Mutating a nanobody against a bacterial acylphosphatase

The target is a bacterial acylphosphatase: MKQSSRERLVADVHGRVQGVGFRVYVHDVAQALGISGSVKNCRDGSVRVEAEGPRDLLDRLLLALRAGPPAARVERVTEAWSEARGVERFTILPM

The starting nanobody, numbered sequentially along its chain: EVQLVESGGGVVQPGRSLRLSCAASGFEESSHYFHWVRQAPGKGLEWIGNIYDDGDENYNPSLKSLVTISRDDSTNTLYLQMNSLRAEDTAIYYCARIHIMFTLRRHRTFYWGKGTLVTVSS

Backbone model:
């Protein structure tokens, strides 16, 4: 009974965030943290991140989203929290 | 060696102002963006804001009127100015840098300082 409780984060990232390597950046951060979920570009110019894992690691992911890759300018990150659904990999999704 | 060293913390009375510093060294790239984050006792991490190398600033909306982030590129130092401090601002304050090289994965995802404690108490 040692495994941390897993949560789900749905975050939308706004700013100059598409066409700047954001999805690969998020994938790399998620792999380094051991977080599952997905990232995709949205038609409104935002990037949607859905992530599952221990809350402390999701908090670190959220800080990475606010940072973004070097070419990005992150203006706003929204967040919604819920229970994990059991997703096992982190995937870059098509639009 | 990569280092982030925060300083300027201490015990201050409510309503006072305080400026924290973060000295950064050992980074191979000159274009970095840094964040201030804090952690109050028994709470999670709270993002305060960042500043880009061109001077663009972004803040947590709940803190925007109370804080100002600035940088001095000649000394590679970040500052956090906090005004009208309240007891709930008691926390360990960290500066953090997040950088991933797209073509090479040589950097860690996060660089954190050891933090500087700010205690707001009468």
């Amino acid at each position: 009974m040692k495994q941390s409780s897993r949560e789900r984060l749905v975050a939308d990232v706004h700013g100059r965030v598409q066409g700047v390597g954001f999805r690969v950046y998020v994938h790399d951060v998620a792999q380094a943290l051991g977080i599952s979920g997905s990232v995709k570009n949205c038609r409104d110019g935002s990037v949607r991140v859905e992530a599952e894992g221990p809350r402390d690691l999701l908090d670190r992911l959220l800080l990475a989203l606010r940072a973004g890759p070097p070419a990005a300018r992150v203006e706003r990150v929204t967040e919604a929290w819920s229970e994990a659904r059991g997703v096992e990999r982190f995937t870059i999704l098509p639009m | 060696e990569v280092q982030l060293v925060e300083s300027g913390g201490g015990v201050v009375q409510p309503g006072r102002s305080l400026r924290l510093s973060c000295a950064a060294s050992g980074f191979e790239e000159s274009s970095h963006y840094f964040h201030w984050v804090r952690q109050a006792p028994g709470k999670g991490l709270e993002w305060i804001g960042n500043i880009y190398d061109d001077g663009d600033e972004n803040y947590n909306p709940s803190l925007k009127s109370l804080v100002t982030i600035s940088r001095d590129d000649s000394t590679n130092t970040l500052y956090l100015q906090m005004n009208s401090l309240r007891a709930e601002d008691t926390a360990i304050y960290y500066c953090a840098r997040i950088h991933i090289m797209f073509t090479l994965r040589r950097h860690r995802t996060f660089y954190w300082g050891k933090g500087t404690l700010v205690t707001v108490s009468s």

All structures and binding effects here are computed estimates that only experiments could confirm.

1. D54Y likely disfavors complex formation, according to the prediction. In the starting binder, D54 is one of three CDR2 aspartates, with D53 and D56, that form salt bridges to target R73. Tyrosine replaces that negative charge with a bulky neutral ring. The mutant has no reliable modelled placement, so the lost charge pairing is only an inferred cause. D54 stays.

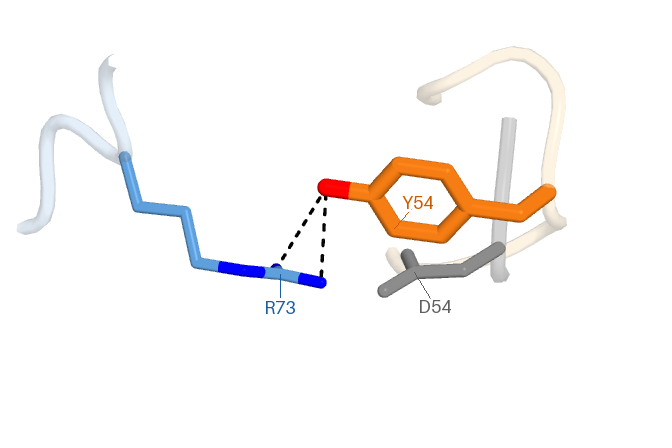
D54Y beside target R73, with the old side chain in gray, the new one in orange and the target residue in blue. Dashes in these pictures mark polar contacts in a single prediction; the text follows the consensus of the predictions, so the two can differ.

2. The Y33V/N50Y/F110D mutant's affinity for the target is estimated to be lower than that of the starting design. Beforehand, Y33 in CDR1 rests on target P70, N50 in CDR2 grazes target R66, and F110 in CDR3 lies against target R60 and A64. Two contacting rings are removed and another is added elsewhere, but the resulting complex is uncertain and no single mutation can be blamed. None is kept.

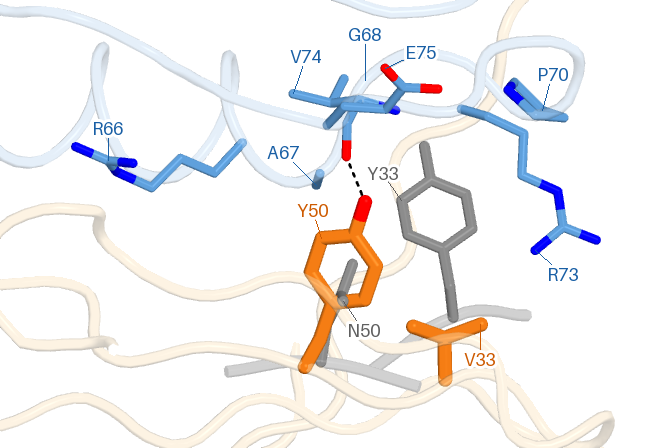
N50Y and Y33V, with target residues including R66, P70 and R73.

3. Y33W appears inconsequential for predicted binding. The binder's tyrosine sits against P70 in a target loop, whereas tryptophan only brushes it. Aromatic rings often stack well on proline, but a larger ring seems to offer nothing extra here, and the starting design stands.

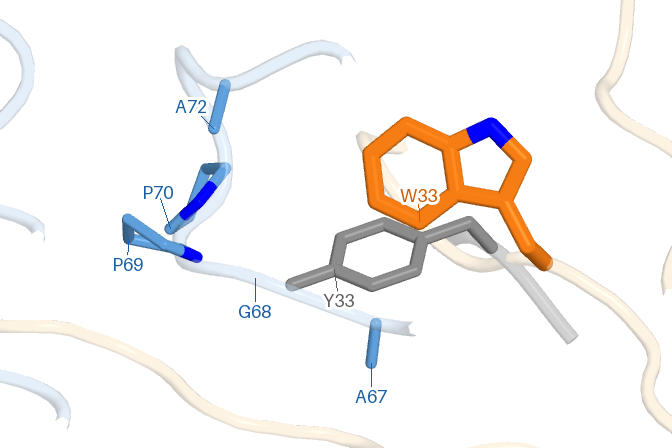
Y33W near target A67, G68, P69, P70 and A72.

4. Carrying T109M, the binder is predicted to be impaired in binding relative to the starting design. T109 in CDR3 has no lasting contact with the target, and the methionine mutant cannot be placed with confidence, so contacts do not explain the loss. The mutation is dropped.

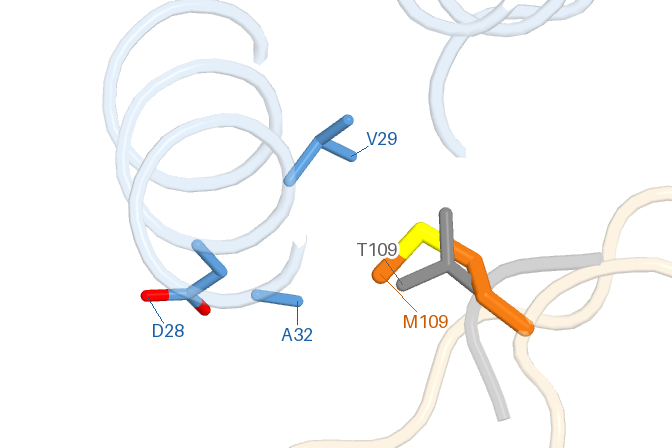
T109M with target D28, V29 and A32.

5. With D54E, the binder is expected to attach to the target less firmly. Glutamate keeps the charge that D54 pairs with target R73, yet no dependable complex emerges. Its side chain is one carbon longer, which suggests that the salt bridge depends on where the charge is held as well as on its sign. D54 is retained.

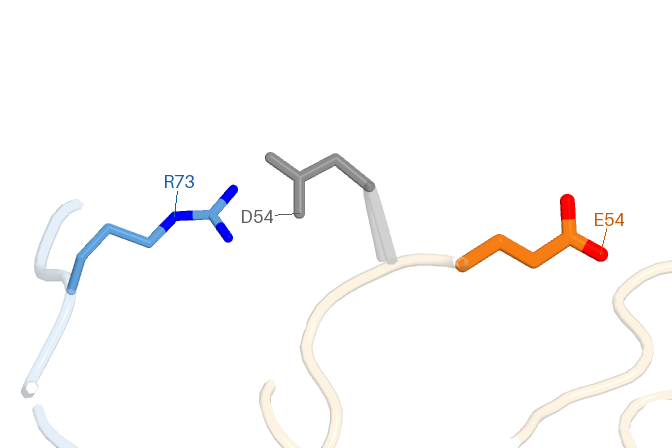
D54E overlaid on the starting design's pose, next to target R73.

6. Y33N is predicted to favor complex formation. This CDR1 position gives up its packing on target P70 and instead hydrogen bonds to the backbone of target A67, while binder F102 gains contact with target D28. A short amide can plausibly approach the backbone in a way that neither tyrosine nor tryptophan can. This mutant becomes the best design so far.

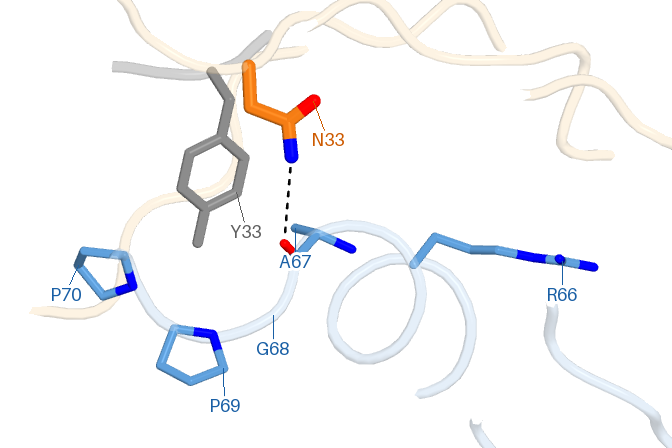
Y33N alongside the target stretch from R66 to P70.

7. With I98T added, affinity is estimated to be higher than that of the best design so far. I98 in CDR3 touches target L63 and A67; the smaller threonine keeps only A67, and the binder shifts. Its framework L45 now meets target L63, and its F110 meets L63 and A67, while its I100 leaves target Y25 and V29. Less bulk may let the surrounding hydrophobic residues settle better on this helix. Y33N/I98T is carried forward.

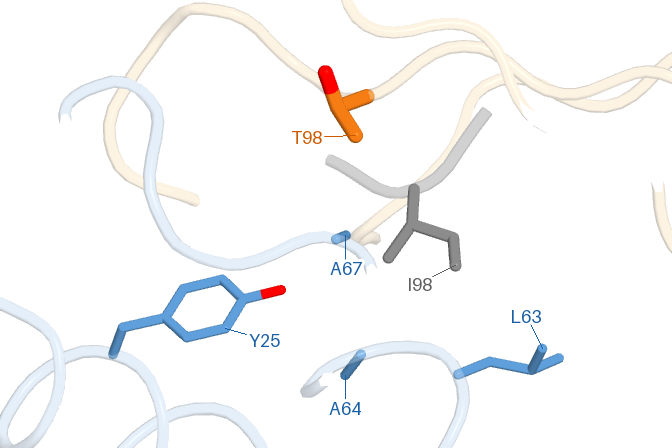
I98T with target Y25, L63, A64 and A67.

8. D54R appears detrimental to modelled binding. The salt bridge to target R73 gives way to a glancing contact between two positive side chains, and binder H35 loses its contact with target R66. Charge repulsion is a reasonable explanation, in keeping with a position that prefers a short acid. The mutation is discarded.

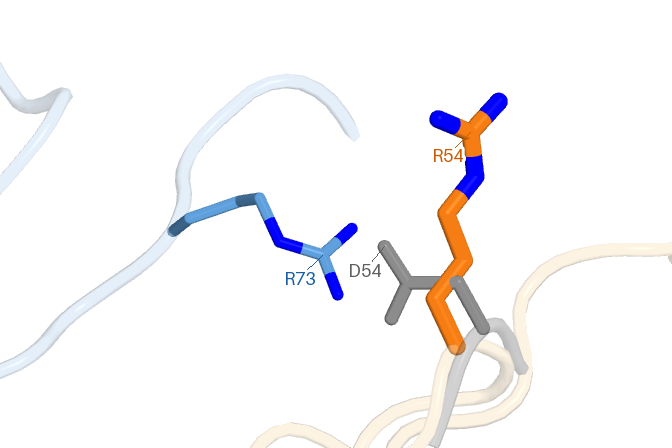
D54R next to target R73.

9. Carrying N33R/Y52D/F110Y, the binder is predicted to be greatly impaired relative to the best design so far. In that design, binder N33 now only skims target A67, and binder F110 covers target L63 and A67. Y52 in CDR2 lies against target R73 and hydrogen bonds to the backbone of target V74. The mutant's contacts cannot be established, and the loss could come from any of the three mutations. All are set aside.

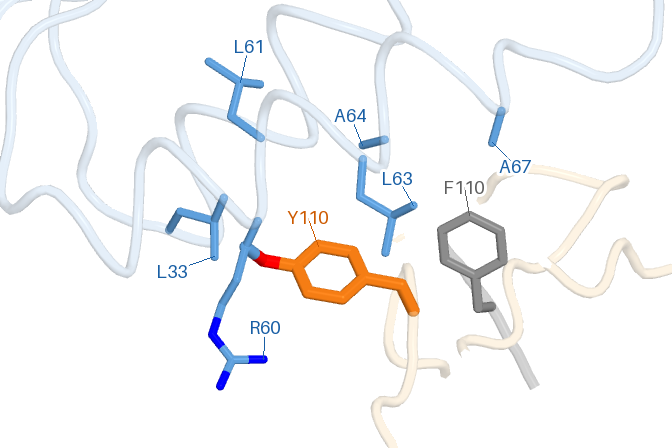
F110Y among target residues including R60, L63, A64 and A67.

10. With Y52K, the binder is expected to attach far less firmly, and it has no convincing position on the target. Lysine lacks the ring that Y52 lays against target R73 and is unlikely to reproduce the hydrogen bond to target V74. It would also bring a positive charge close to the arginine. Y52 stays.

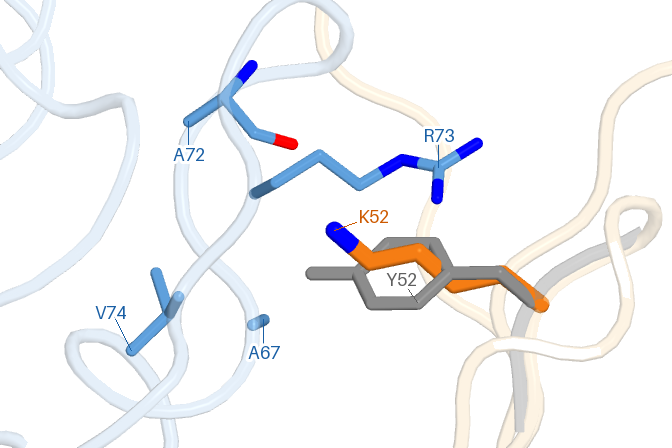
Y52K overlaid on the earlier design's pose, with target A67, A72, R73 and V74.

11. Y52W likely disfavors formation of the modelled complex. Tryptophan still packs against target R73, but the hydrogen bond to the target's V74 backbone disappears. Binder D53 also loses its salt bridge to R73, and binder H35 its contact with target R66. An aromatic face alone thus seems insufficient, and the larger ring may disturb its neighbors. Tyrosine is kept.

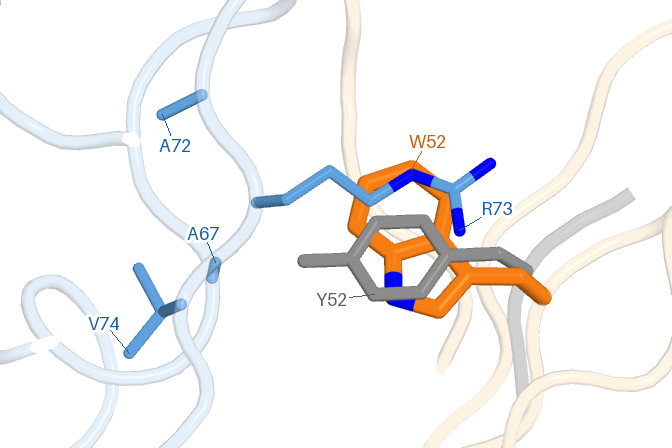
Y52W with target A67, A72, R73 and V74.

12. The Y52Q mutant's affinity is estimated to be far lower than that of the best design so far. Glutamine can form hydrogen bonds, but it is shorter and more flexible than tyrosine and offers target R73 no ring. With no trustworthy structure for the mutant, the inference is that polarity alone cannot replace Y52. The mutation is not adopted.

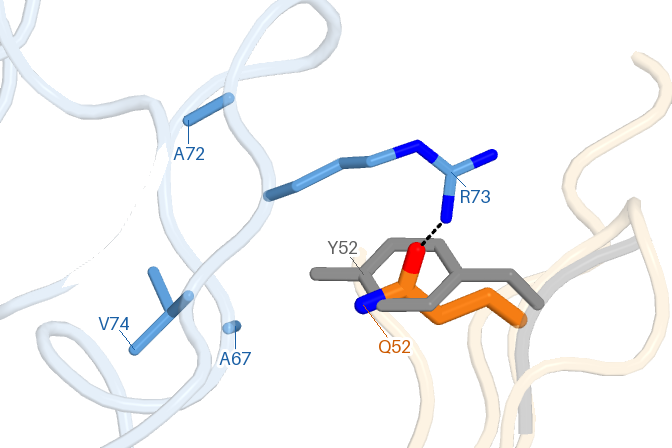
Y52Q near target A72, R73 and V74.

13. H99D appears highly detrimental to predicted binding. H99 in CDR3 makes only a faint contact with target P70, and the mutant's placement is unresolved. So slight a contact does not explain so large a loss, although a new negative charge might alter the shape of the CDR3 loop. H99 remains.

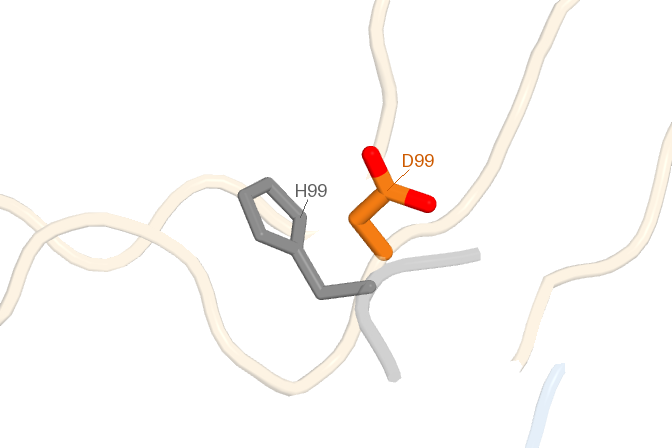
H99D, with no target residue close enough to be drawn.

14. Carrying I100N/F102P/T109V, the binder is predicted to bind better than the best design so far. These CDR3 positions keep the same contacts: 100 grazes target P70, 102 has no steady partner, and 109 rests on target A64, as it has come to do since the starting design. Valine may suit the nonpolar alanine better than threonine does, and proline may stiffen the loop, but the contacts do not explain the gain and no mutation is tested alone. All three join Y33N/I98T.

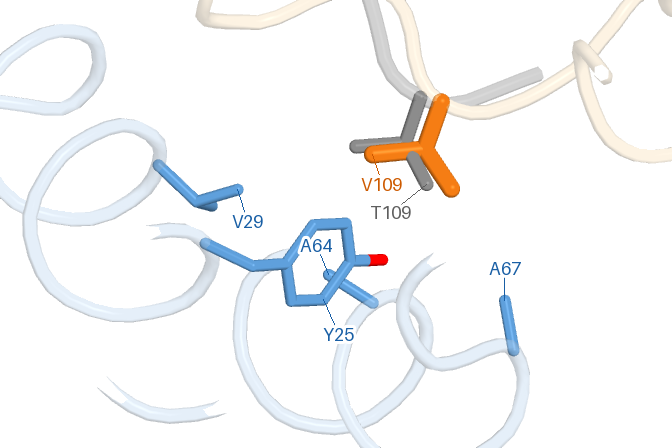
T109V with target Y25, V29, A64 and A67.

15. With Y52K in this new background, the binder is expected to hold the target far less firmly. Y52 still contacts target R73 and the V74 backbone beforehand, and the lysine mutant again finds no well-defined binding mode. The changes in CDR3 apparently do not relieve the dependence on this tyrosine, which is retained.

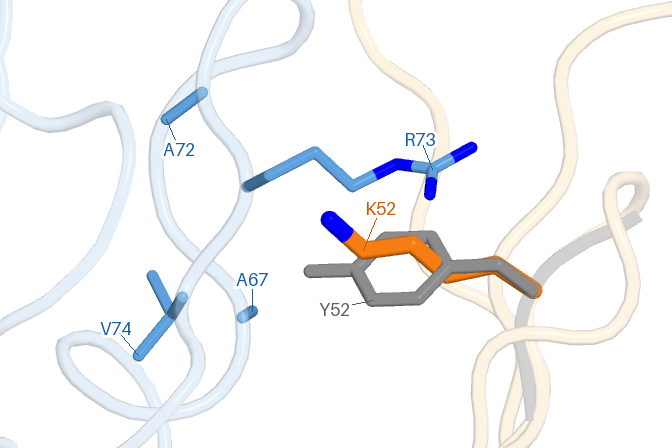
Y52K superimposed on the preceding design's pose, beside target A72, R73 and V74.

16. H35F is predicted to strongly disfavor complex formation. H35 in CDR1 leans on target R66, whereas phenylalanine meets target A67 and the binder moves. Binder N33 gains packing and a backbone hydrogen bond at A67, and binder N58 bonds to the target's V74 backbone. However, T98, H107 and V109 in CDR3 lose target A67, A32 and A64, respectively. The larger, nonpolar ring may lever CDR3 away, costing more than the new bonds return. H35 stays.

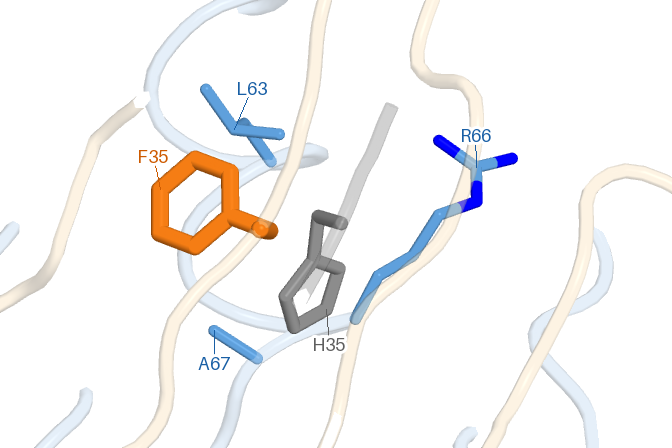
H35F with target L63, R66 and A67.

17. The H107A mutant's affinity is estimated to be close to that of the best design so far. H107 in CDR3 sits against target A32, which alanine scarcely reaches, while binder N58 gains a hydrogen bond to the backbone of target V74. Either the histidine contact contributes little or the new bond offsets its loss. The mutation is not carried forward.

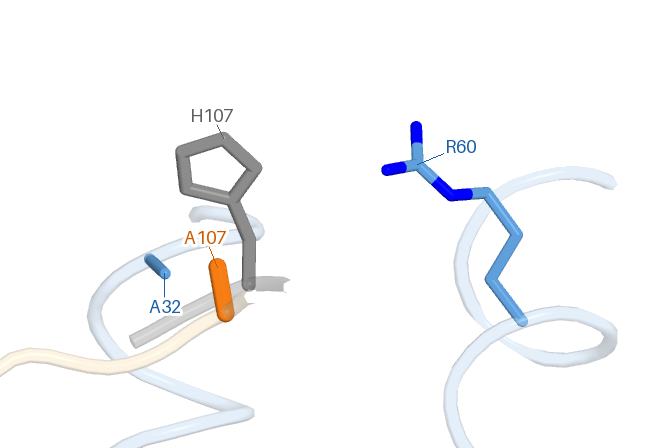
H107A near target A32 and R60.

18. R106W appears to make little difference to computed binding. R106 in CDR3 just reaches target A32, and tryptophan makes similarly light contact with target D28 and A32. A large hydrophobic ring usually helps when it is buried, and this position seems too peripheral for that. The best design so far is unchanged.

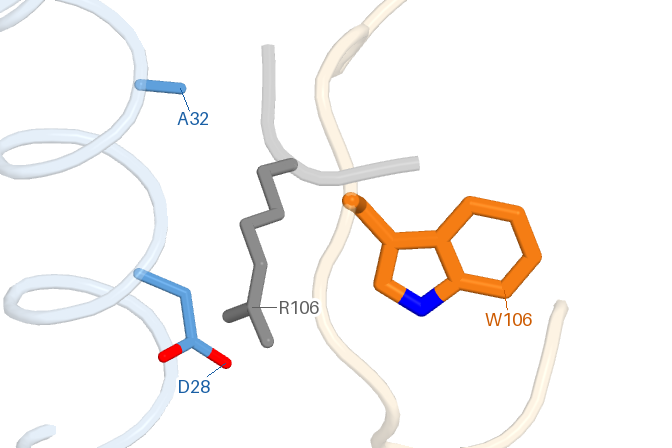
R106W beside target D28 and A32.

19. Carrying Y52N, the binder is predicted to be severely impaired relative to the best design so far, and its bound arrangement is uncertain. Asparagine is probably too short to both cover target R73 and reach the backbone of target V74. As with lysine and glutamine, removing the ring costs more than exchanging it for tryptophan's. Y52 is kept.

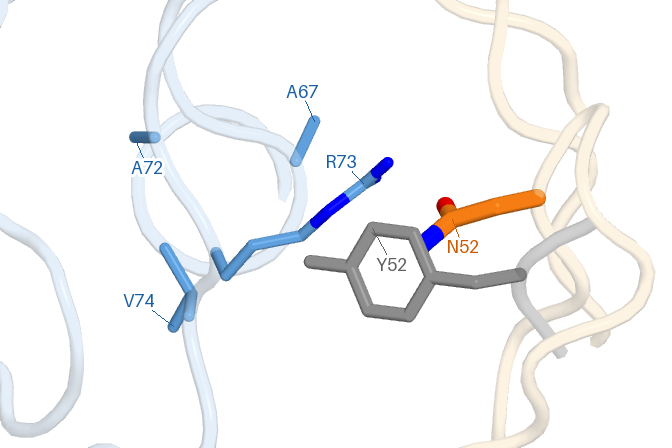
Y52N with target A67, A72, R73 and V74.

The best design overall is mutant 14, which carries Y33N/I98T/I100N/F102P/T109V. It is predicted to bind far better than the starting nanobody, and its interface is modelled with confidence.

Its sequence is: EVQLVESGGGVVQPGRSLRLSCAASGFEESSHNFHWVRQAPGKGLEWIGNIYDDGDENYNPSLKSLVTISRDDSTNTLYLQMNSLRAEDTAIYYCARTHNMPTLRRHRVFYWGKGTLVTVSS

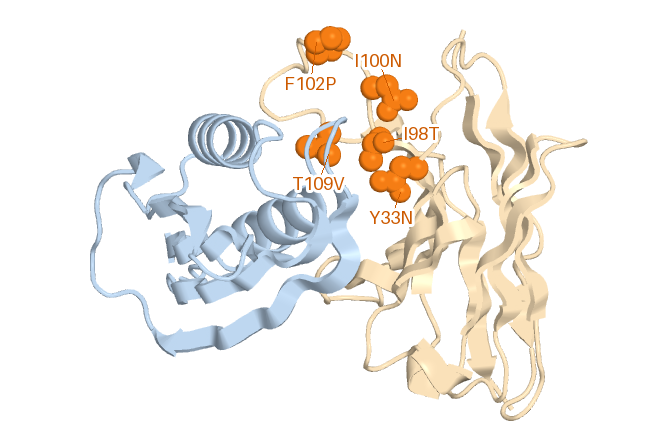
The whole final complex, with the target in pale blue, the binder in pale orange and the side chains that differ from the start as orange spheres.

Against this target, the predictions favor a binder that engages two main sites. At target R73 and V74, they favor tyrosine at binder position 52, which combines ring packing with a backbone hydrogen bond, and aspartates at 53, 54 and 56 to pair with the arginine. Of those three only D54 is varied, and even glutamate serves less well.

On the target helix bearing L63, A64, R66 and A67, they favor a largely hydrophobic surface. Binder V37, L45, W47, F110 and W112 gather around target L63, binder H35 and W47 meet R66, and the compact binder residues T98 and V109 fit against the two alanines. Asparagine is preferred to an aromatic ring at binder position 33, although its hydrogen bond does not persist. Binder N100, P102 and V109 are supported only as a group, while positions 106 and 107 tolerate the changes tried.

The predictions argue against replacing binder Y52, lengthening or removing the acid at 54, placing phenylalanine at 35, or introducing aspartate at 99. No mutant with a larger side chain at any one position alone improves predicted binding, so fit seems to matter more here than added bulk.